Substitutions in a minibinder against a Phormidium DUF488 family protein

The target was a DUF488 family protein from Phormidium.

Target sequence: MSLRIQTSCYSKVPPSPRAICISRGMPRGKQYKRYWPLAPGPWFKSVDQDEYRRRYFAQLNQLDPVEVLCDLFELTGQLDPILLCYEPPGQFCHRRLFAEWINAQCPSWEIPEMK

Starting binder sequence: VSKLKPNEFLEGFFEVYEDNKEEIDRLFERFLSKHPKYKEEYERKKARAGDEDRVFVLLTALYRLRKDPDPDARRAFRELEEIILRALERKAAQ

In silico complex, binder last:
């Protein structure tokens, strides 16, 4: 069964009840809901992609994936969450690493990038 | 102390829910009948969700009971774990 969660970027998704910021920053003049546990740590600009993956997965492995899902749906008032970062689709981004991490918990749990 | 890891809970719940729907729903209804505030919150969440998401709303509402300050809530979660474990054992024996 789908989790009914998607990932996207700020250029495609304006502030709305479904939209959740998971980056360390936020677009100037915009007020998104924020979920800090999925934002990368302070190291995020100082490591290459391999180290980024390693550190981000280490961060995620401290979380309970079911509690994360509960938190996200509470933030949206039970509407399907859209998790947002800056990077356009296809670029390396932690929002897709989170999707990988969730899928590793249960193979049927997919978090697609919004088309 | 939970008997199921988070991923085991997710997989187990969805594996067994449809065949054990009445038992699981009655467990939660008994808890909600004694806790009007939780019932009101659950009904609000359910009304905001689409029909296709109602099983997910139920799953997450039950999972939140795991670490709830109210011992009745934590007991209800442990009972849910027992239902899931017994149902998984029954399926494995088929």
């Amino acid at each position: 069964m789908s989790l009914r969660i998607q990932t996207s970027c700020y250029s495609k998704v304006p502030p709305s009840p479904r939209a959740i910021c998971i980056s360390r920053g936020m677009p100037r003049g915009k007020q998104y809901k924020r979920y800090w546990p999925l934002a990368p740590g302070p190291w995020f600009k100082s490591v290459d992609q391999d180290e980024y993956r390693r550190r981000y997965f280490a961060q995620l492995n401290q979380l309970d994936p079911v509690e994360v899902l509960c938190d996200l749906f509470e933030l949206t008032g039970q509407l399907d969450p859209i998790l947002l970062c800056y990077e356009p689709p296809g670029q390396f981004c932690h929002r897709r690493l989170f999707a990988e991490w969730i899928n590793a918990q249960c193979p049927s749990w997919e978090i697609p990038e919004m088309k | 102390v939970s008997k199921l890891k988070p991923n085991e809970f997710l997989e187990g719940f969805f594996e067994v829910y449809e065949d054990n729907k009445e038992e699981i729903d009655r467990l939660f209804e008994r808890f909600l009948s004694k806790h009007p505030k939780y019932k009101e919150e659950y009904e609000r969440k359910k009304a905001r969700a689409g029909d296709e998401d109602r099983v997910f709303v139920l799953l997450t509402a039950l999972y939140r009971l795991r670490k709830d300050p109210d011992p009745d809530a934590r007991r209800a979660f442990r009972e849910l774990e027992e239902i899931i474990l017994r149902a998984l054992e029954r399926k494995a024996a088929q």

All structures and effects on binding described here were predicted by computation, and none was measured in an experiment.

The first round made the substitution Phe14Tyr in helix 1 of the binder, where the phenylalanine lay against the target's Met1. The variant ranked better and became the template, the best design so far and the basis for further substitutions. Tyr14 kept the Met1 contact, while elsewhere binder Pro6 reached target Val66 and binder Lys45 settled against target Glu74. The added hydroxyl had no evident hydrogen-bond partner, so the local contacts did not explain the gain.

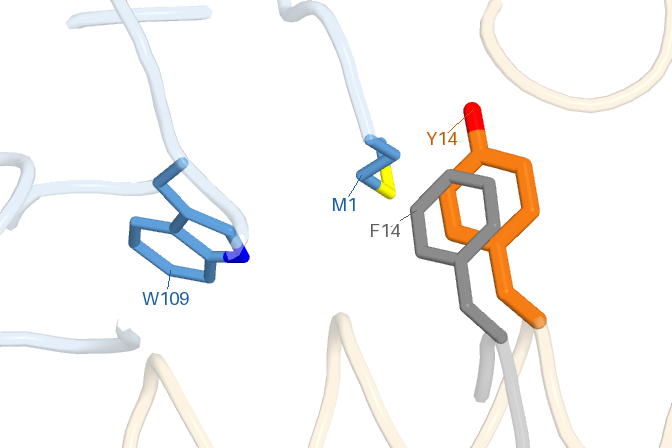
Phe14Tyr, with the old side chain in gray, the new one in orange, and target Met1 and Trp109 in blue. Here and below, any dashes link polar atoms that lie close in one sampled model; some don't hold up in repeat predictions, and the text doesn't count them.

Round two introduced Glu52Leu in helix 3, replacing a glutamate that formed a salt bridge with the target's Arg4. The substitution was predicted to be neutral, and the template was kept. Leu52 only grazed Arg4, which suggested that the salt bridge contributed little, as is common when water competes for the charges.

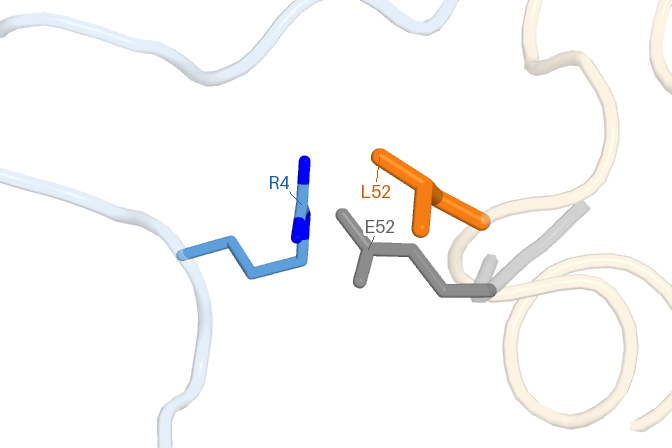
Glu52Leu beside the target's Arg4.

In round three, Pro6Tyr replaced a helix 1 proline that rested on target Asp64, Pro65 and Val66. It was predicted to destabilize the complex greatly and was discarded. The tyrosine hydrogen-bonded to target Gln105 but left Val66, the binder shifted, and its Asn7 lost hold of Gln105 and Trp109. The large ring probably could not fit where the compact proline had been without displacing its neighbors.

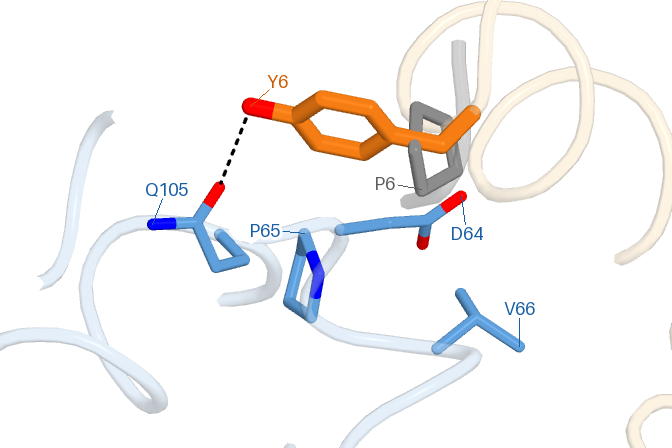
Pro6Tyr with target Asp64, Pro65, Val66 and Gln105.

Round four tested Leu59Met in helix 3, where the leucine made only marginal contact with target Val66. Computed binding stayed about level, so the template did not change. Methionine came no closer to engaging Val66, and exchanging one medium-sized hydrophobic side chain for another apparently added nothing useful.

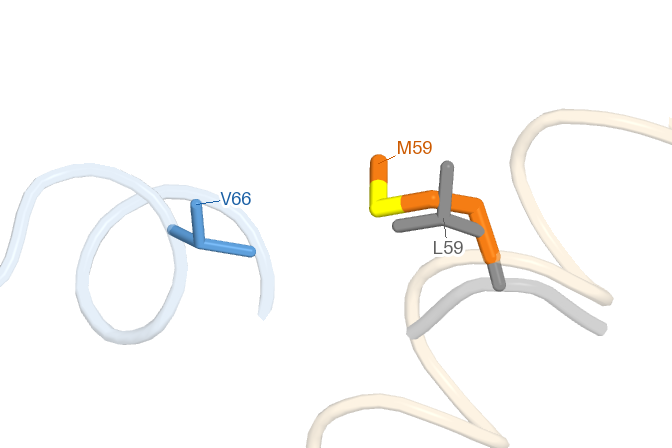
Leu59Met near the target's Val66.

Round five made Tyr14His, at the binder tyrosine that leaned on target Met1. This variant ranked worse and was set aside. Histidine still touched Met1, although binder Lys45 no longer packed against target Glu74. A smaller, more polar ring may have been a poorer partner for the hydrophobic methionine.

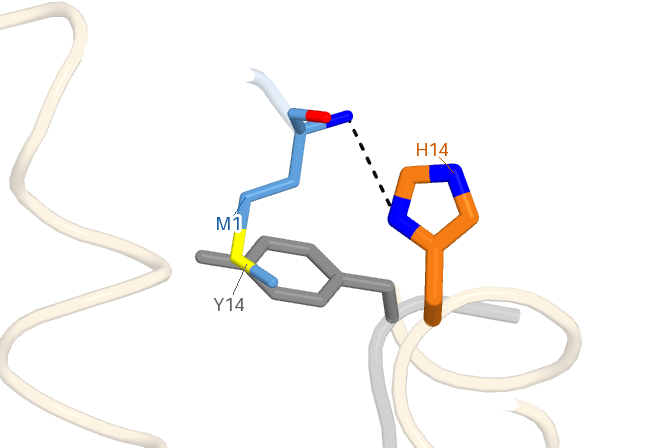
Tyr14His next to the target's Met1.

In round six, Leu10Ile altered a helix 1 residue nestled among target Met1, Val66 and Trp109. The substitution was expected to hurt, and leucine was retained. Isoleucine traded Met1 for target Cys106, and binder Asn7 lost its contact with Gln105, including a hydrogen bond to the target backbone. Because the two side chains are isomers, the likely cause was shape: isoleucine branches closer to the backbone and may have changed how the helix sat.

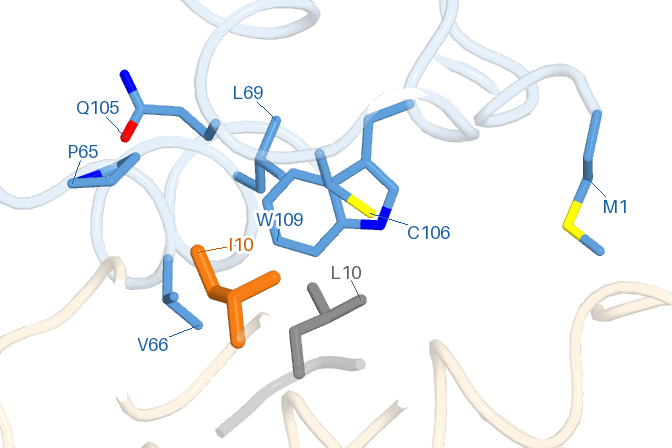
Leu10Ile among target residues including Met1, Val66, Gln105, Cys106 and Trp109.

Round seven introduced Tyr63Leu in helix 3. The tyrosine had hydrogen-bonded to target Asp64 and lain across Asp64, Val66 and Glu67. Computed binding fell sharply, and the variant was dropped. The binder could no longer be placed reliably on the target, leaving no new contacts to interpret. Leucine lacks both the hydroxyl and the broad ring, and either loss could have removed an anchor.

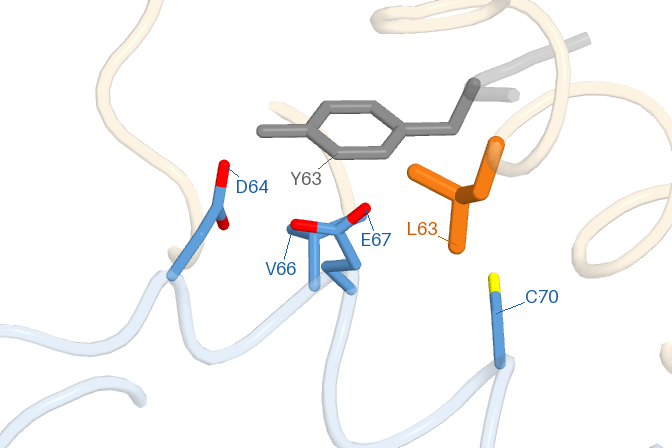
Tyr63Leu with target Asp64, Val66, Glu67 and Cys70.

Round eight made Phe56Met in helix 3, where the ring contacted target Leu69 and Phe73. The substitution was predicted to stabilize the complex and was taken into the template. Met56 itself kept only Phe73, but binder Leu10 moved off Met1 and onto target Leu3, Leu69 and Cys106. The flexible methionine may have let the surrounding hydrophobic residues fit together more closely than the rigid ring had allowed.

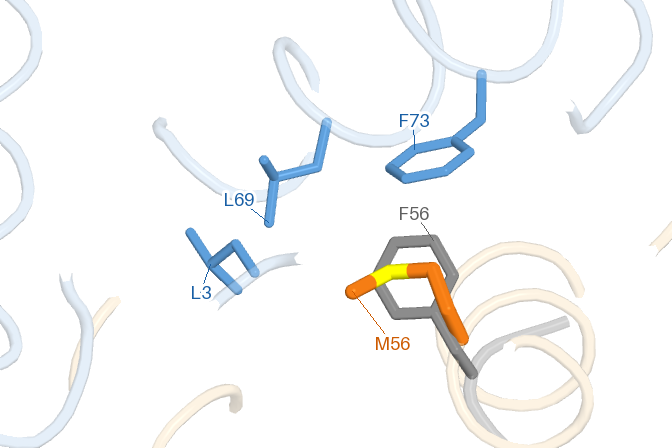
Phe56Met with target Leu3, Leu69 and Phe73.

Round nine combined Asn7His in helix 1 with Arg64Asn in helix 3. Asn7 had touched target Gln105 and hydrogen-bonded to its backbone, while Arg64 had lain against target Cys70 and formed salt bridges with Glu67, Asp71 and Glu74. The pair ranked about the same as the template and was not adopted. His7 lacked the hydrogen bond but spread over target Gln105, Cys106 and Trp109, and Asn64 scarcely reached Glu74. Either the salt bridges mattered little or the histidine offset their loss.

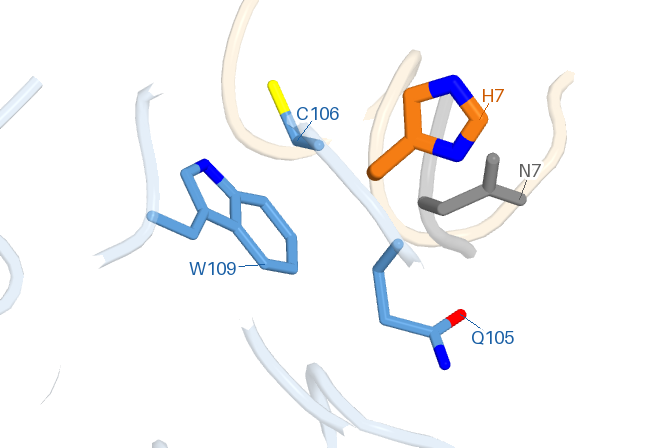
Asn7His with target Gln105, Cys106 and Trp109.

In round ten, Pro6Lys replaced the binder proline, which now touched target Asp64 and Pro65. It was predicted to be strongly deleterious, and the proline stayed. Lysine contacted only Asp64, without forming a salt bridge, and binder Asn7 again parted from target Gln105. Since two very different side chains had caused the same loss, the compact shape or rigid backbone of proline probably helped position this end of helix 1.

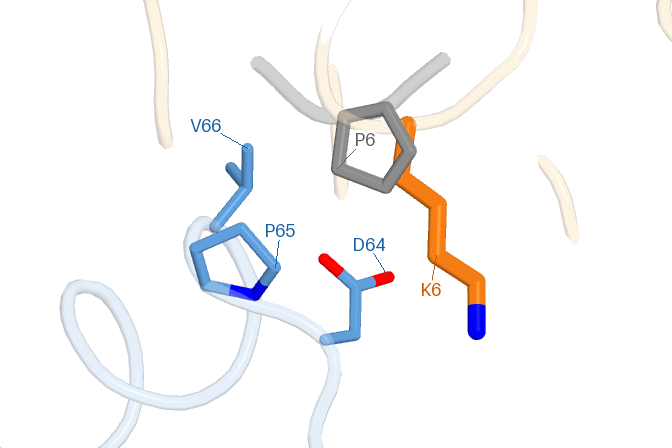
Pro6Lys with target Asp64, Pro65 and Val66.

Round eleven paired Phe9Leu in helix 1 with Tyr63Met. Phe9 had only brushed target Val66, whereas Tyr63 had hydrogen-bonded to target Asp64 and also covered Val66, Glu67 and Cys70. The variant ranked far worse and was rejected. Leu9 remained at the fringe of Val66, and Met63 held on to Val66 alone, although binder Lys67 gained a salt bridge to Asp64. Loss of the tyrosine was a plausible cause given round seven, but a cost from Phe9Leu could not be excluded.

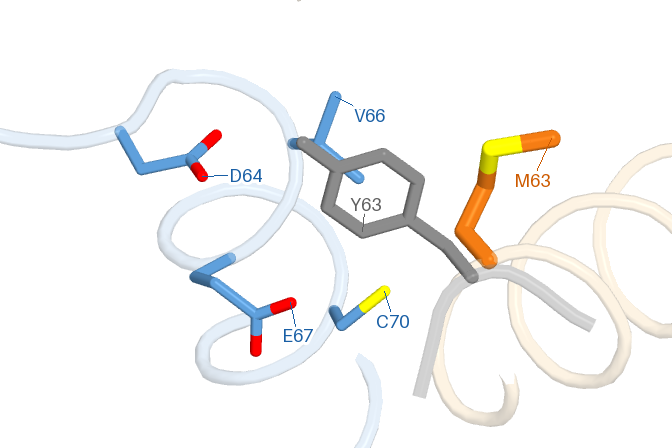
Tyr63Met with target Asp64, Val66, Glu67 and Cys70.

Round twelve joined Lys45His in helix 2 to Glu52Met. Lys45 had formed a salt bridge with target Glu74 and touched Gln78, and Glu52 had paired with target Arg4. Computed binding went down, so neither substitution was kept. Both new side chains contacted Gln78, and both salt bridges were gone. Removing the charge at position 52 had been neutral earlier, which pointed toward the lysine without isolating it.

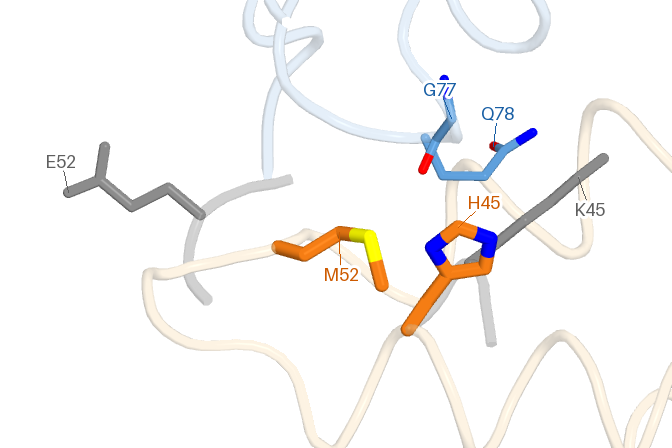
Glu52Met and Lys45His near target Gly77 and Gln78, with the old binder superimposed on the new pose.

Round thirteen tested Tyr14Leu, at a tyrosine that in this template lay against target Trp109. The substitution was predicted to destabilize the complex and was not carried forward. Leucine touched target Met1 instead, and the hydrogen bonds from binder Asn7 and Glu11 to the target backbone at Gln105 and Ser108 disappeared. Tyrosine had now outranked phenylalanine, histidine and leucine, perhaps because its long aromatic side chain best spanned the region between Met1 and Trp109.

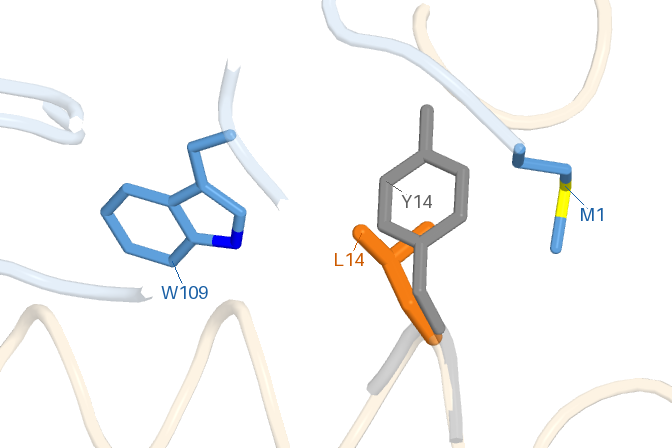
Tyr14Leu with target Met1 and Trp109.

In round fourteen, Phe9Tyr added a hydroxyl to the binder ring that just reached target Val66. This was expected to hurt considerably, and the template stood. Tyr9 made fuller contact with Val66, but binder Pro6 left target Asp64, Leu10 left target Leu3, and Asn7 lost its hydrogen bond to Gln105. The hydroxyl may have been hard to accommodate, nudging helix 1 out of place.

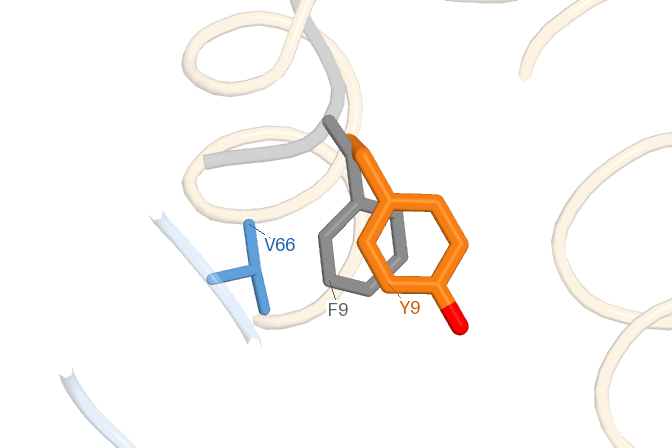
Phe9Tyr beside the target's Val66.

Round fifteen made two substitutions in helix 3, Asp53Asn and Leu59Phe. Asp53 had formed a salt bridge with target Arg4 but also sat near the negatively charged Asp80, and Leu59 had hardly reached target Val66. Together they were predicted to be beneficial, and both entered the template. Asn53 gave up the salt bridge, contacted target Phe73, and hydrogen-bonded to Asp80 and the backbone of Gln78. Phe59 lay against target Val66 and Cys70. Relief of charge repulsion and fuller hydrophobic packing were both reasonable explanations, but neither substitution was tested alone.

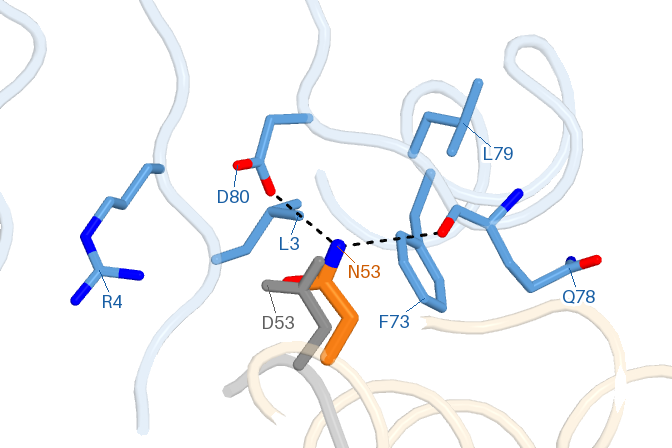
Asp53Asn among target residues including Arg4, Phe73, Gln78 and Asp80.

Round sixteen introduced Lys45Gln, at the binder lysine that paired with target Glu74 and rested on Gln78. The variant ranked worse, and lysine was retained. Glutamine hydrogen-bonded to Gln78 but could not form the salt bridge. As with histidine in round twelve, the result was consistent with a useful role for positive charge here.

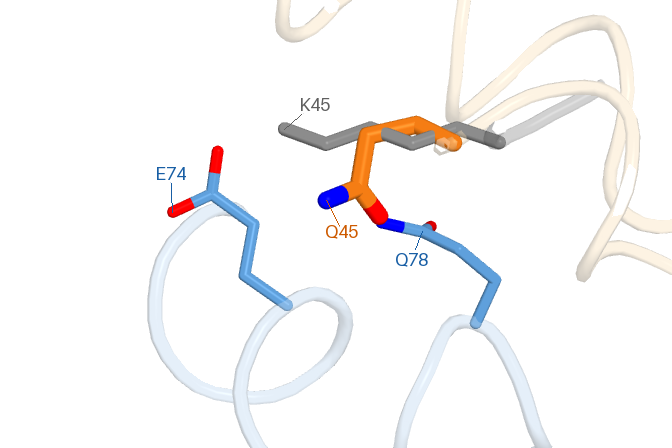
Lys45Gln with target Glu74 and Gln78.

Round seventeen combined Tyr63Met and Arg66Leu in helix 3. Tyr63 had hydrogen-bonded to target Asp64 and lain over Val66, Glu67 and Cys70, while Arg66 had formed salt bridges with Asp64 and Glu67. The pair was predicted to be highly deleterious and was discarded. No dependable arrangement of the complex emerged. Two nonpolar side chains probably left this acidic patch without suitable partners, although the arginine's share was unknown, since every variant lacking Tyr63 had ranked far worse.

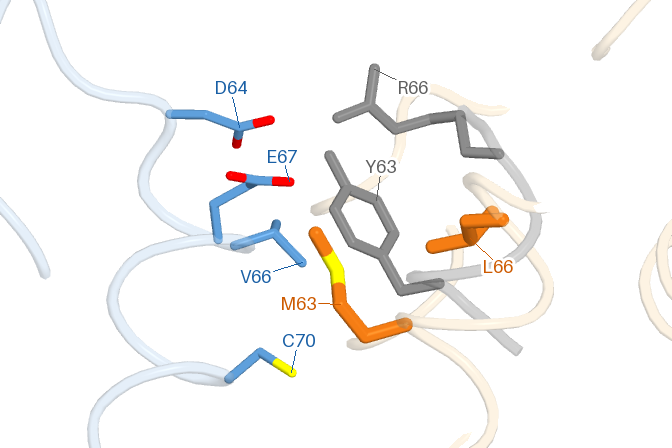
Tyr63Met and Arg66Leu with target Asp64, Val66, Glu67 and Cys70.

The best design overall was the template from round fifteen, carrying Phe14Tyr, Asp53Asn, Phe56Met and Leu59Phe. It ranked far better than the starting binder, and its interface was predicted with confidence.

Final binder sequence: VSKLKPNEFLEGFYEVYEDNKEEIDRLFERFLSKHPKYKEEYERKKARAGDENRVMVLFTALYRLRKDPDPDARRAFRELEEIILRALERKAAQ

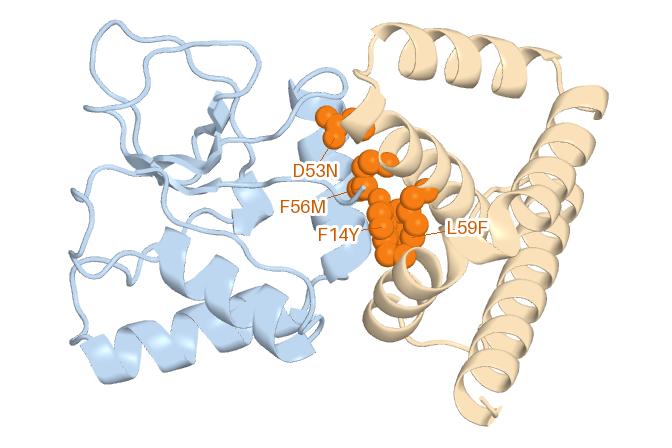
The whole final complex, with the target in pale blue, the binder in pale orange, and side chains that differ from the start as orange spheres.

The predictions favored a binder whose helix 3 covered the target surface from Asp64 to Glu74 with both hydrophobic and polar groups. The clearest preference on this helix was for tyrosine at position 63, offering a ring to target Val66 and Cys70 and a hydrogen bond to Asp64. Flexible methionine was preferred at binder position 56, against target Phe73, and a neutral hydrogen-bonding residue at 53 was favored together with an aromatic one at 59. Among the binder's charged residues, Lys45 opposite target Glu74 had the best support. Glu52 appeared dispensable, and Arg64 and Arg66 faced acidic partners but were never changed alone.

On helix 1, the predictions favored proline at 6, phenylalanine at 9, leucine at 10 and tyrosine at 14, a set that fitted the target surface around Met1, Val66, Cys106 and Trp109. They disfavored long or bulky side chains at binder position 6, a hydroxyl at 9, branching near the backbone at 10, smaller residues at 14, loss of the positive charge at 45, and aliphatic replacements for Tyr63. A new local contact was not enough when it came with the loss of neighboring ones, as the tyrosines at positions 6 and 9 illustrated.